The target was a Lambda NinG family protein from a marine sediment metagenome, and the sequence used may represent just one of its domains. Its site lay mostly on helices, with a few adjoining loops, and mixed nonpolar patches with charged side chains.

Target sequence: MSKKHGLRYWKKKAWFEFSRYIRLRDAIKTTHTKDRVLCCTCGKEYPAFGIGCVQAGHFVPGRGNAILFEIYGCHAQCYNCNITKKGAWPEYMEFMLKEYDRYAVDELLKMNKTVKKYTPVELEEKRDEYKQMYNDLKEL

Starting binder sequence: MSSREKRAFKRRLRRFFRELVRRLRRGGGSRSSVSAALRRLAEETQEILEEADEGDPRFRRWIIEQGALYAILIRSLAR

Structure prediction before any mutation:
């Protein structure tokens, strides 16, 4: 653990690893490839990485700490859906109900109402976990 | 269930998956070898779910989802 880095640094590192894991996971799930992915809200195909790639978009808006790293609350979304349409929430709700169930949706919404404060150690652990998960999928 | 127990189950599934991949690479990825690996993955995933605390549905869903992802990758190794 690096004791020279604080919350902001480790949150950025954890987010980098989490977001690329989400995009790789969804590429494999939706196209059975590592380099192309379907946007969860519009269904169009985009690169998983590189120029013009999808983003890791949250179902629950606002990116609150309690849901920031919830893998069921984050999926591949194109720029138009995630940014221009501000998450495309009606379509995202439909996706969530189809992909999971109402219980999972309600749990995410309930979780977003809780307060979560991270420590640098927790964030470094998140970074390590998602880096490992990404590498396991990539190396295959 | 404690964070340490969850990490131990996650490591167990990951190691099992890596061993299956190693065996498939040695065996050339025949359809029968892939089918056997998929069966073994499903069995290991189920054993983990039976050993894990039933009161942690988020962790149990993680195990199911990760196993399914591994299955997709194993199928991609078929020749």
């Amino acid at each position: 653990m690096s004791k020279k880095h604080g919350l902001r640094y480790w949150k950025k590192k954890a987010w980098f690893e989490f977001s690329r894991y989400i995009r790789l996971r969804d590429a494999i799930k939706t196209t059975h490839t590592k380099d192309r992915v379907l946007c969860c809200t519009c269904g169009k195909e985009y690169p998983a990485f590189g120029i013009g790639c999808v983003q890791a978009g949250h179902f629950v808006p606002g990116r609150g700490n309690a849901i920031l790293f919830e893998i069921y609350g984050c999926h591949a979304q194109c720029y138009n859906c995630n940014i221009t349409k501000k998450g495309a929430w009606p379509e995202y709700m439909e996706f969530m109900l189809k992909e999971y169930d109402r219980y999972a949706v309600d749990e995410l919404l309930k979780m977003n109402k809780t307060v979560k404060k991270y420590t640098p150690v927790e964030l470094e652990e998140k970074r390590d976990e998602y880096k490992q998960m990404y590498n396991d999928l990539k190396e295959l | 269930m404690s964070s340490r127990e969850k990490r131990a189950f996650k490591r167990r599934l990951r190691r099992f998956f890596r061993e299956l991949v190693r065996r498939l690479r040695r065996g050339g990825g025949s359809r029968s070898s892939v089918s056997a690996a998929l069966r073994r993955l499903a069995e290991e995933t189920q054993e983990i779910l039976e050993e894990a605390d039933e009161g942690d549905p988020r962790f149990r869903r993680w195990i199911i989802e990760q196993g399914a992802l591994y299955a997709i990758l194993i199928r991609s190794l078929a020749r």

The binder, a 79-residue minibinder, met the site with its first and third helices. Each variant was made from the running best, initially the starting design, and compared with it. All structures and binding outcomes here were computed, and none was measured in an experiment.

## Variant 1: K10->Y

K10, on the binder's first helix, formed a salt bridge with target E129. With tyrosine in its place, the design was predicted to bind worse and could not be placed reliably on the target. The lost charge or the bulky ring might have been responsible, but this swap could not separate them.

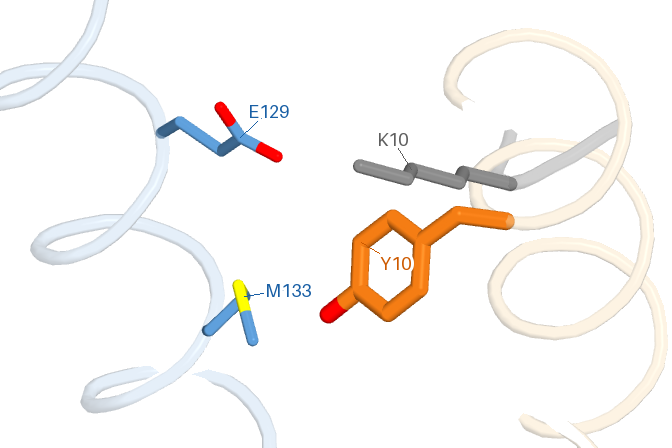
K10->Y near target E129 and M133, with the old side chain gray, the new one orange and target residues blue. Throughout, dashed lines are the polar contacts of just the one model drawn; the text goes by what most predictions agree on, which may be fewer bonds.

## Variant 2: R7->Y + P57->V + R58->H

Binder R7 had no lasting partner, P57 grazed target Y103, and R58 paired with target E70 while lying against Y72 and M111. Predicted binding was about unchanged. Y7 brushed target Q132, V57 still grazed Y103, and H58 kept only M111. Elsewhere, binder I72 gained contact with target K29, while binder W62 lost its hydrogen bond to target Y72 and binder E65 its salt bridge to K29. Gains and losses may have offset each other.

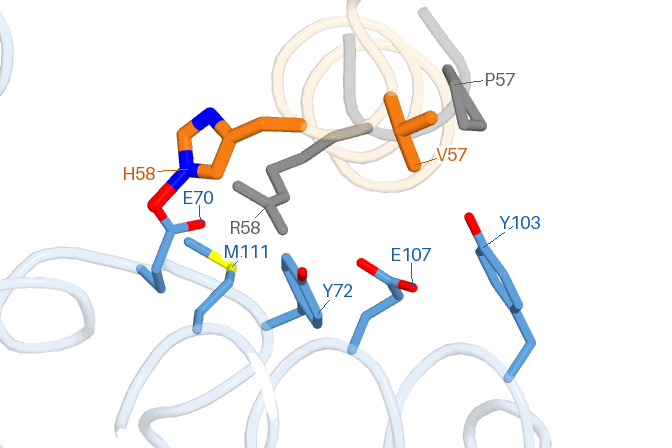
R58->H and P57->V with target E70, Y72, Y103, E107 and M111.

## Variant 3: L77->M

L77, late in the binder's third helix, rested against target L140. Methionine brought neither a predicted gain nor a loss. It made no consistent contact with the target, suggesting that this peripheral position contributed little.

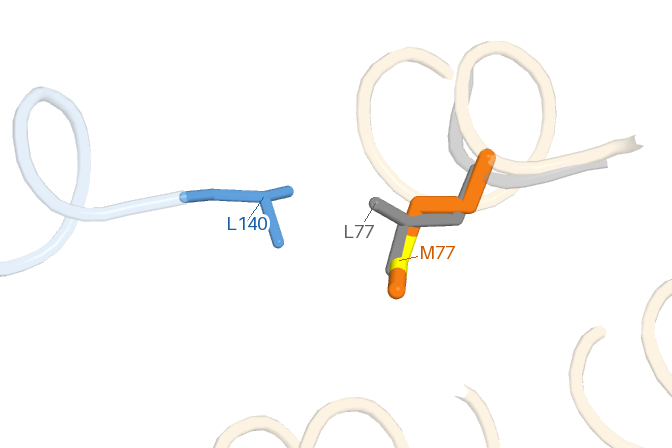
L77->M beside target L140.

## Variant 4: V21->I + R61->L + Y70->E

Binder V21 touched target L140, and Y70 touched L137. Binder R61 lay against target Y72 and Y100, with a backbone hydrogen bond involving Y72 and a salt bridge to D101. Together the swaps gave a large predicted loss, with no dependable model of the complex. Leucine could not pair with D101, and glutamate would suit a nonpolar neighbor poorly, but neither could be singled out.

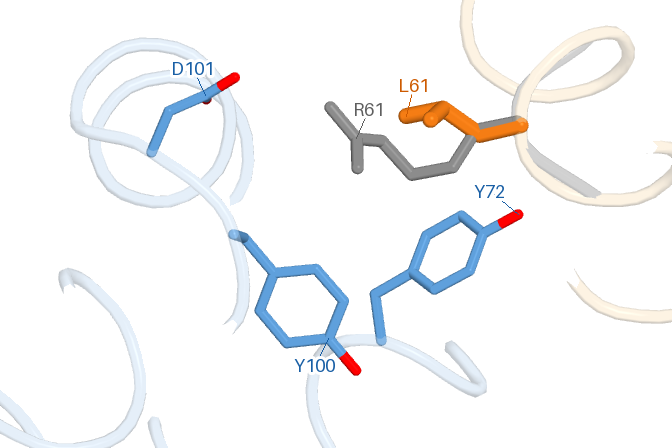
R61->L overlaid on the earlier design's pose, with target Y72, Y100 and D101.

## Variant 5: I74->V

Binder I74, on the third helix, only skimmed target L140. The variant was predicted to bind about as well as the running best. Valine fell out of contact, and binder E65 lost its salt bridge to target K29, apparently at little cost.

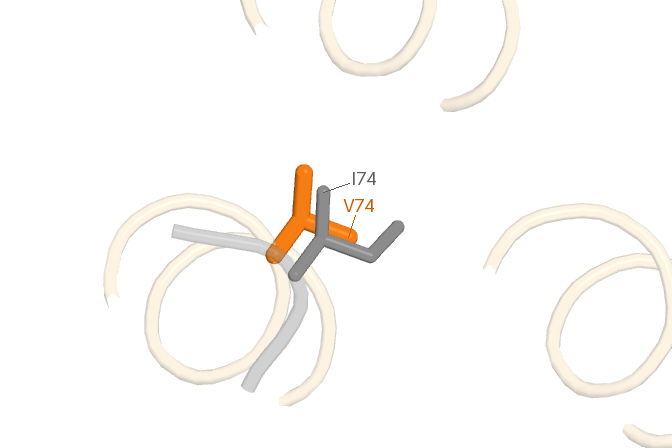
I74->V, with no target residue near enough to be shown.

## Variant 6: L73->W

L73, on the binder's third helix, nestled among target I28, L137 and L140. The tryptophan variant was a far poorer predicted binder, and its position on the target was uncertain. Although tryptophan is also hydrophobic, its rigid double ring was probably too large for a space that leucine fitted.

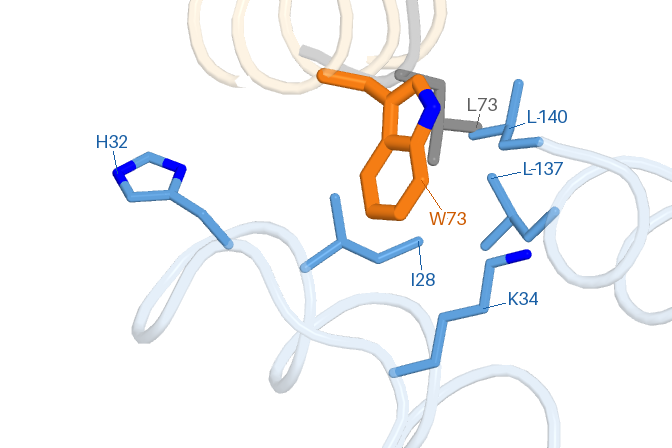
L73->W with target I28, H32, K34, L137 and L140.

## Variant 7: V21->I

Binder V21, on the first helix, leaned on target L140. Isoleucine left predicted binding essentially level and kept that contact, so there seemed to be room for the extra carbon. This pointed to R61->L, Y70->E or both as the source of the predicted loss in variant 4.

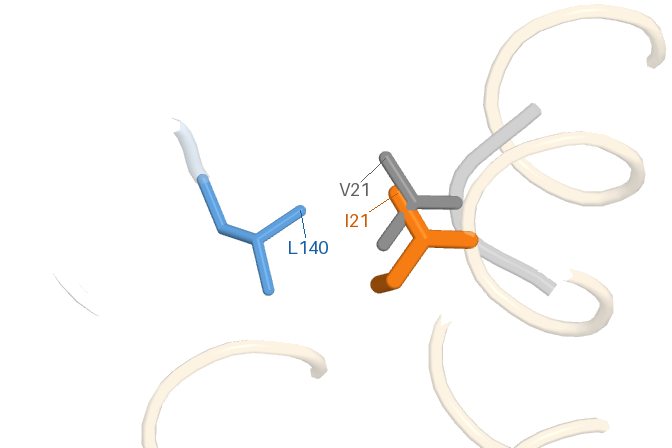
V21->I next to target L140.

## Variant 8: R7->W + R58->D + I74->V

Binder R7 had no regular contact, R58 engaged target E70, Y72 and M111, and I74 lay just within reach of L140. The combination was predicted to bind much worse and yielded no trustworthy pose. I74->V had been tolerated alone, leaving the other swaps under suspicion. Aspartate at 58 would face the like charge of target E70, a plausible but untested cause.

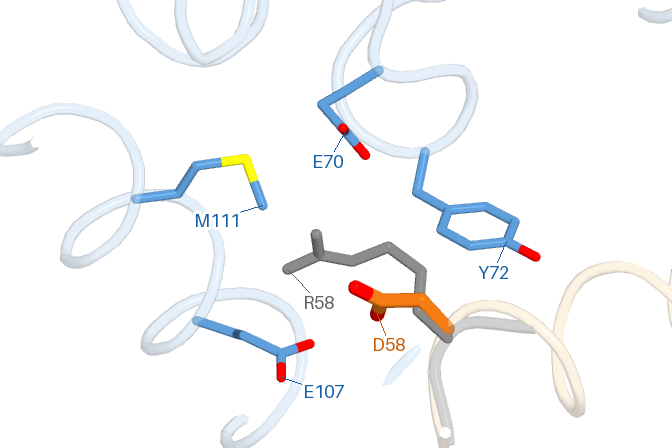
R58->D superimposed on the earlier design's pose, with target E70, Y72, E107 and M111.

## Variant 9: K10->Y + P57->A + L73->A

Binder K10 paired with target E129, P57 lightly touched Y103, and L73 sat among I28, L137 and L140. The result was a predicted loss, with the binder's placement unresolved. Alanine would probably leave a gap at 73, but K10->Y had produced a predicted loss alone, so the cost of either alanine remained unknown.

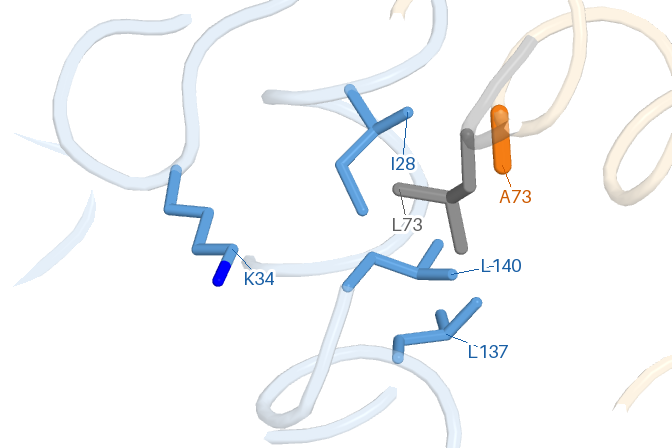
L73->A with target I28, K34, L137 and L140.

## Variant 10: K10->T

This swap replaced the binder lysine that bridged to target E129 with a small polar residue. Predicted binding hardly changed. T10 had no stable partner, and contacts of binder V21 with target L140 and binder L73 with target L137 lapsed. The salt bridge thus appeared dispensable, and the predicted loss with tyrosine more likely reflected its ring than the missing charge.

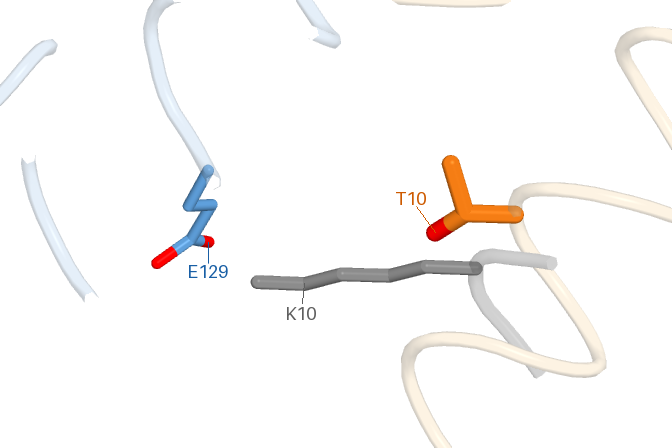
K10->T opposite target E129.

## Variant 11: R7->A

R7, early in the binder's first helix, held no persistent contact with the target. The alanine variant was a comparable predicted binder. A7 made no contact either, as would be expected if the arginine had been doing little. The starting design remained the running best.

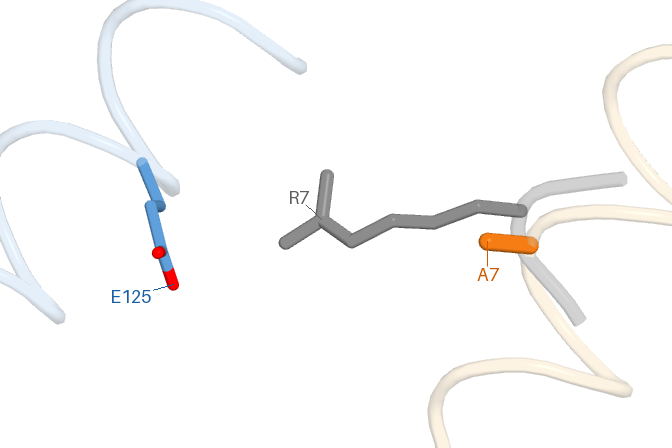
R7->A near target E125.

## Variant 12: L69->V

L69, in the middle of the binder's third helix, pressed against target R25, I28 and L137. The valine variant was predicted to bind better and became the running best. V69 kept I28 and L137 and touched K29 in place of R25. Binder E65 now lay against target R25 and formed a salt bridge with it, and binder R58 reached target E107, although binder W62 lost its hydrogen bond to target Y72. The shorter side chain may have let the helix settle more favorably.

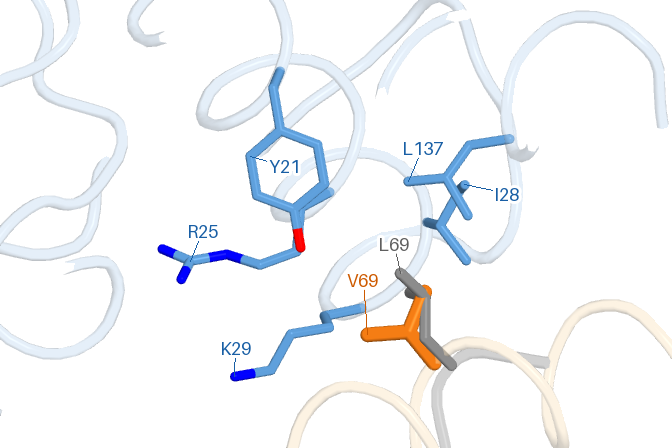
L69->V with target Y21, R25, I28, K29 and L137.

## Variant 13: R14->A + R58->H + Y70->W

Binder R14 hydrogen-bonded to target Q132 and paired with D136. R58 bridged to target E70 and touched E107 and M111, while Y70 lay on L137. The swaps brought a predicted gain, and all were carried forward.

A14 only brushed target D136, and binder F17 lost touch with target L140. H58 gave up the salt bridge, kept E107 and M111, and both contacted and hydrogen-bonded to target Y72. W70 spread across target D136, L137 and L140. Broader ring contacts may have outweighed the lost charge pairs, though no swap was tested alone.

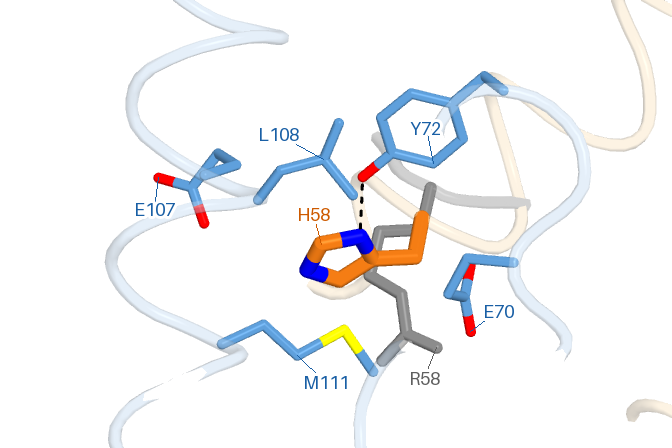
R58->H with target E70, Y72, E107, L108 and M111.

## Variant 14: K10->I + R61->T + I72->L

Binder K10 paired with target E129, close to the like-charged K126. R61 lay on target Y72 and bridged to D101, and binder I72 contacted target I28, K29 and H32. A large predicted loss followed, and no convincing complex emerged. Since K10's charge had seemed dispensable, removing R61's was a likelier cause, but the changed shapes at 10 and 72 could also have mattered.

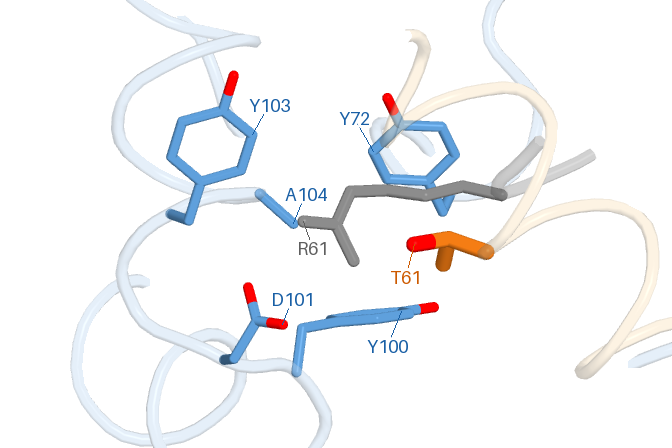
R61->T with target Y72, Y100, D101, Y103 and A104.

## Variant 15: R18->F

In the running best, R18 on the binder's first helix formed a salt bridge with target D136. With phenylalanine there, the design was predicted to bind far worse and had no reliable pose. The swap put a nonpolar ring beside an acidic residue. With R14 already gone, it may also have left D136 without a compensating charge.

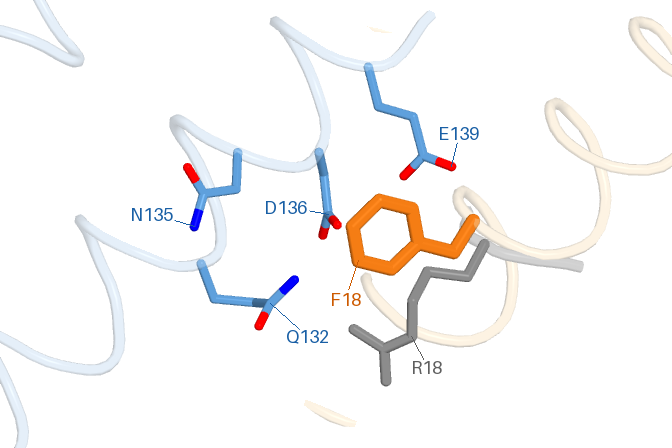
R18->F laid onto the earlier design's pose, with target Q132, N135, D136 and E139.

## Variant 16: L73->Y

Binder L73 still occupied the space between target I28, L137 and L140. Tyrosine made the design a much poorer predicted binder. Y73 touched L140 and hydrogen-bonded to its backbone, but no longer met I28 or L137. Binder V69 also lost target I28, and binder L77 lost target L140. As with tryptophan, the ring probably did not fit, and a new hydrogen bond seemed unable to repay the disturbed packing.

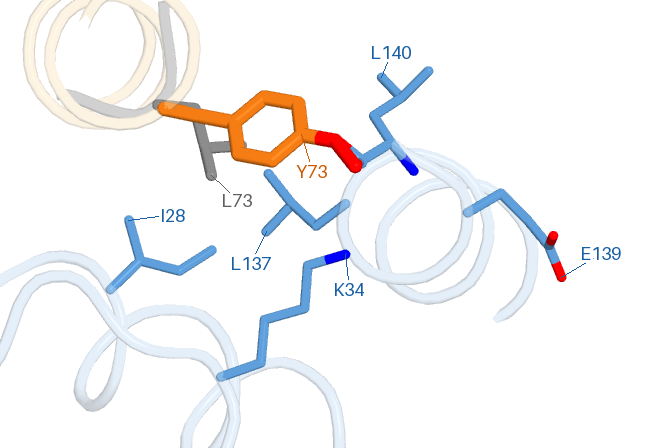
L73->Y with target I28, K34, L137, E139 and L140.

## Variant 17: R7->Q + R18->Y + R61->Q

Binder R7 now grazed target E125, R18 paired with D136, and R61 contacted Y72 and paired with D101. The predicted loss was large, and the binding arrangement could not be established. Tyrosine at 18 echoed the phenylalanine swap and might have sufficed, although glutamine at 61 also removed a charge.

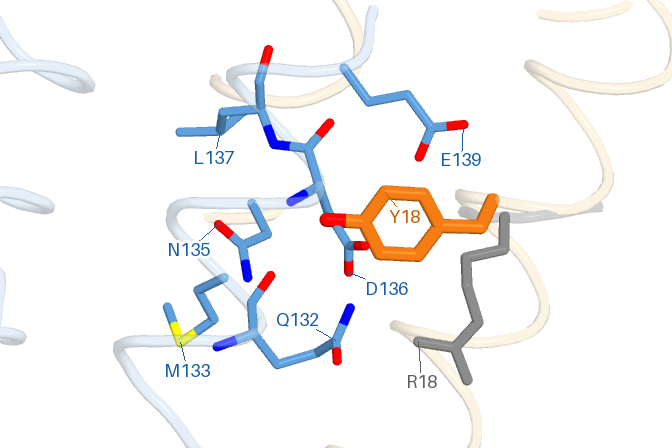
R18->Y overlaid on the earlier design's pose, with target residues including Q132, D136 and E139.

## Variant 18: R7->K

Binder R7 made only glancing contact with target E125. The lysine variant was a better predicted binder and became the running best. K7 formed a salt bridge with E125. Because both side chains are positive, the difference probably lay in lysine presenting its charge at a more suitable distance or angle.

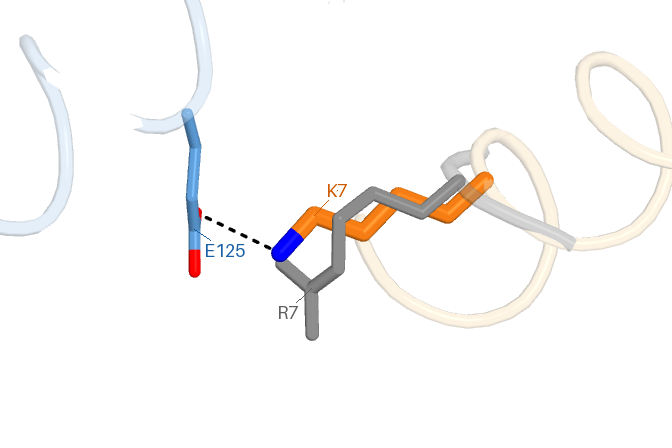
R7->K opposite target E125.

## What the target wants from a binder

Variant 18 was the best design overall, carrying R7->K + R14->A + R58->H + L69->V + Y70->W. It was predicted to bind far better than the starting design, and its interface was modelled with confidence.

Final binder sequence: MSSREKKAFKRRLARFFRELVRRLRRGGGSRSSVSAALRRLAEETQEILEEADEGDPHFRRWIIEQGAVWAILIRSLAR

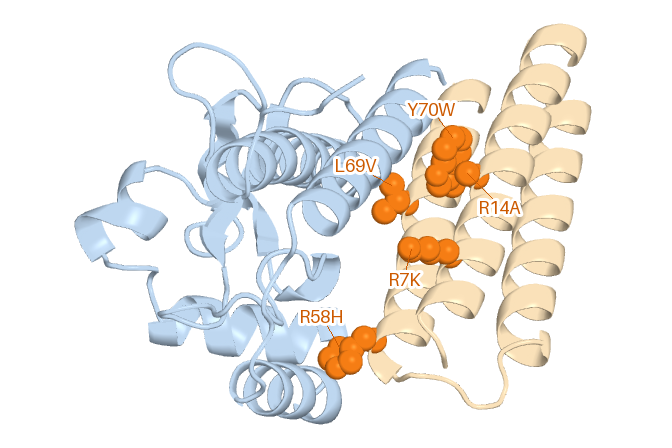
The final complex, with the target pale blue, the binder pale orange and side chains that differ from the start as orange spheres.

The predictions favored closely fitted nonpolar side chains on the binder's third helix, facing target I28, L137 and L140. Valine was preferred to leucine at 69, and leucine to either ring tried at 73, while binder I72 covered target I28, K29 and H32. A broad tryptophan suited position 70, though it arrived with other swaps. Earlier on that helix, binder H58 met target Y72, E107 and M111, binder W62 met target I71 and M133, and binder Q66 hydrogen-bonded to target Y21.

Around this core, the predictions favored complementary charges: binder K7 for target E125, binder R61 for target D101, and binder E65 for target R25 and K29. Every variant that replaced R61 was a far poorer predicted binder, but each included other swaps. Arginine also appeared worth keeping at 18, although its salt bridge to target D136 was not evident in the final model. Binder positions 21, 74 and 77 tolerated conservative swaps, and position 10 accepted threonine.

The clearest things to avoid, on these predictions, were aromatic rings at binder positions 18 and 73 and tyrosine at 10. Acidic residues at 58 or 70 were also suspect, though they were tried only in combinations.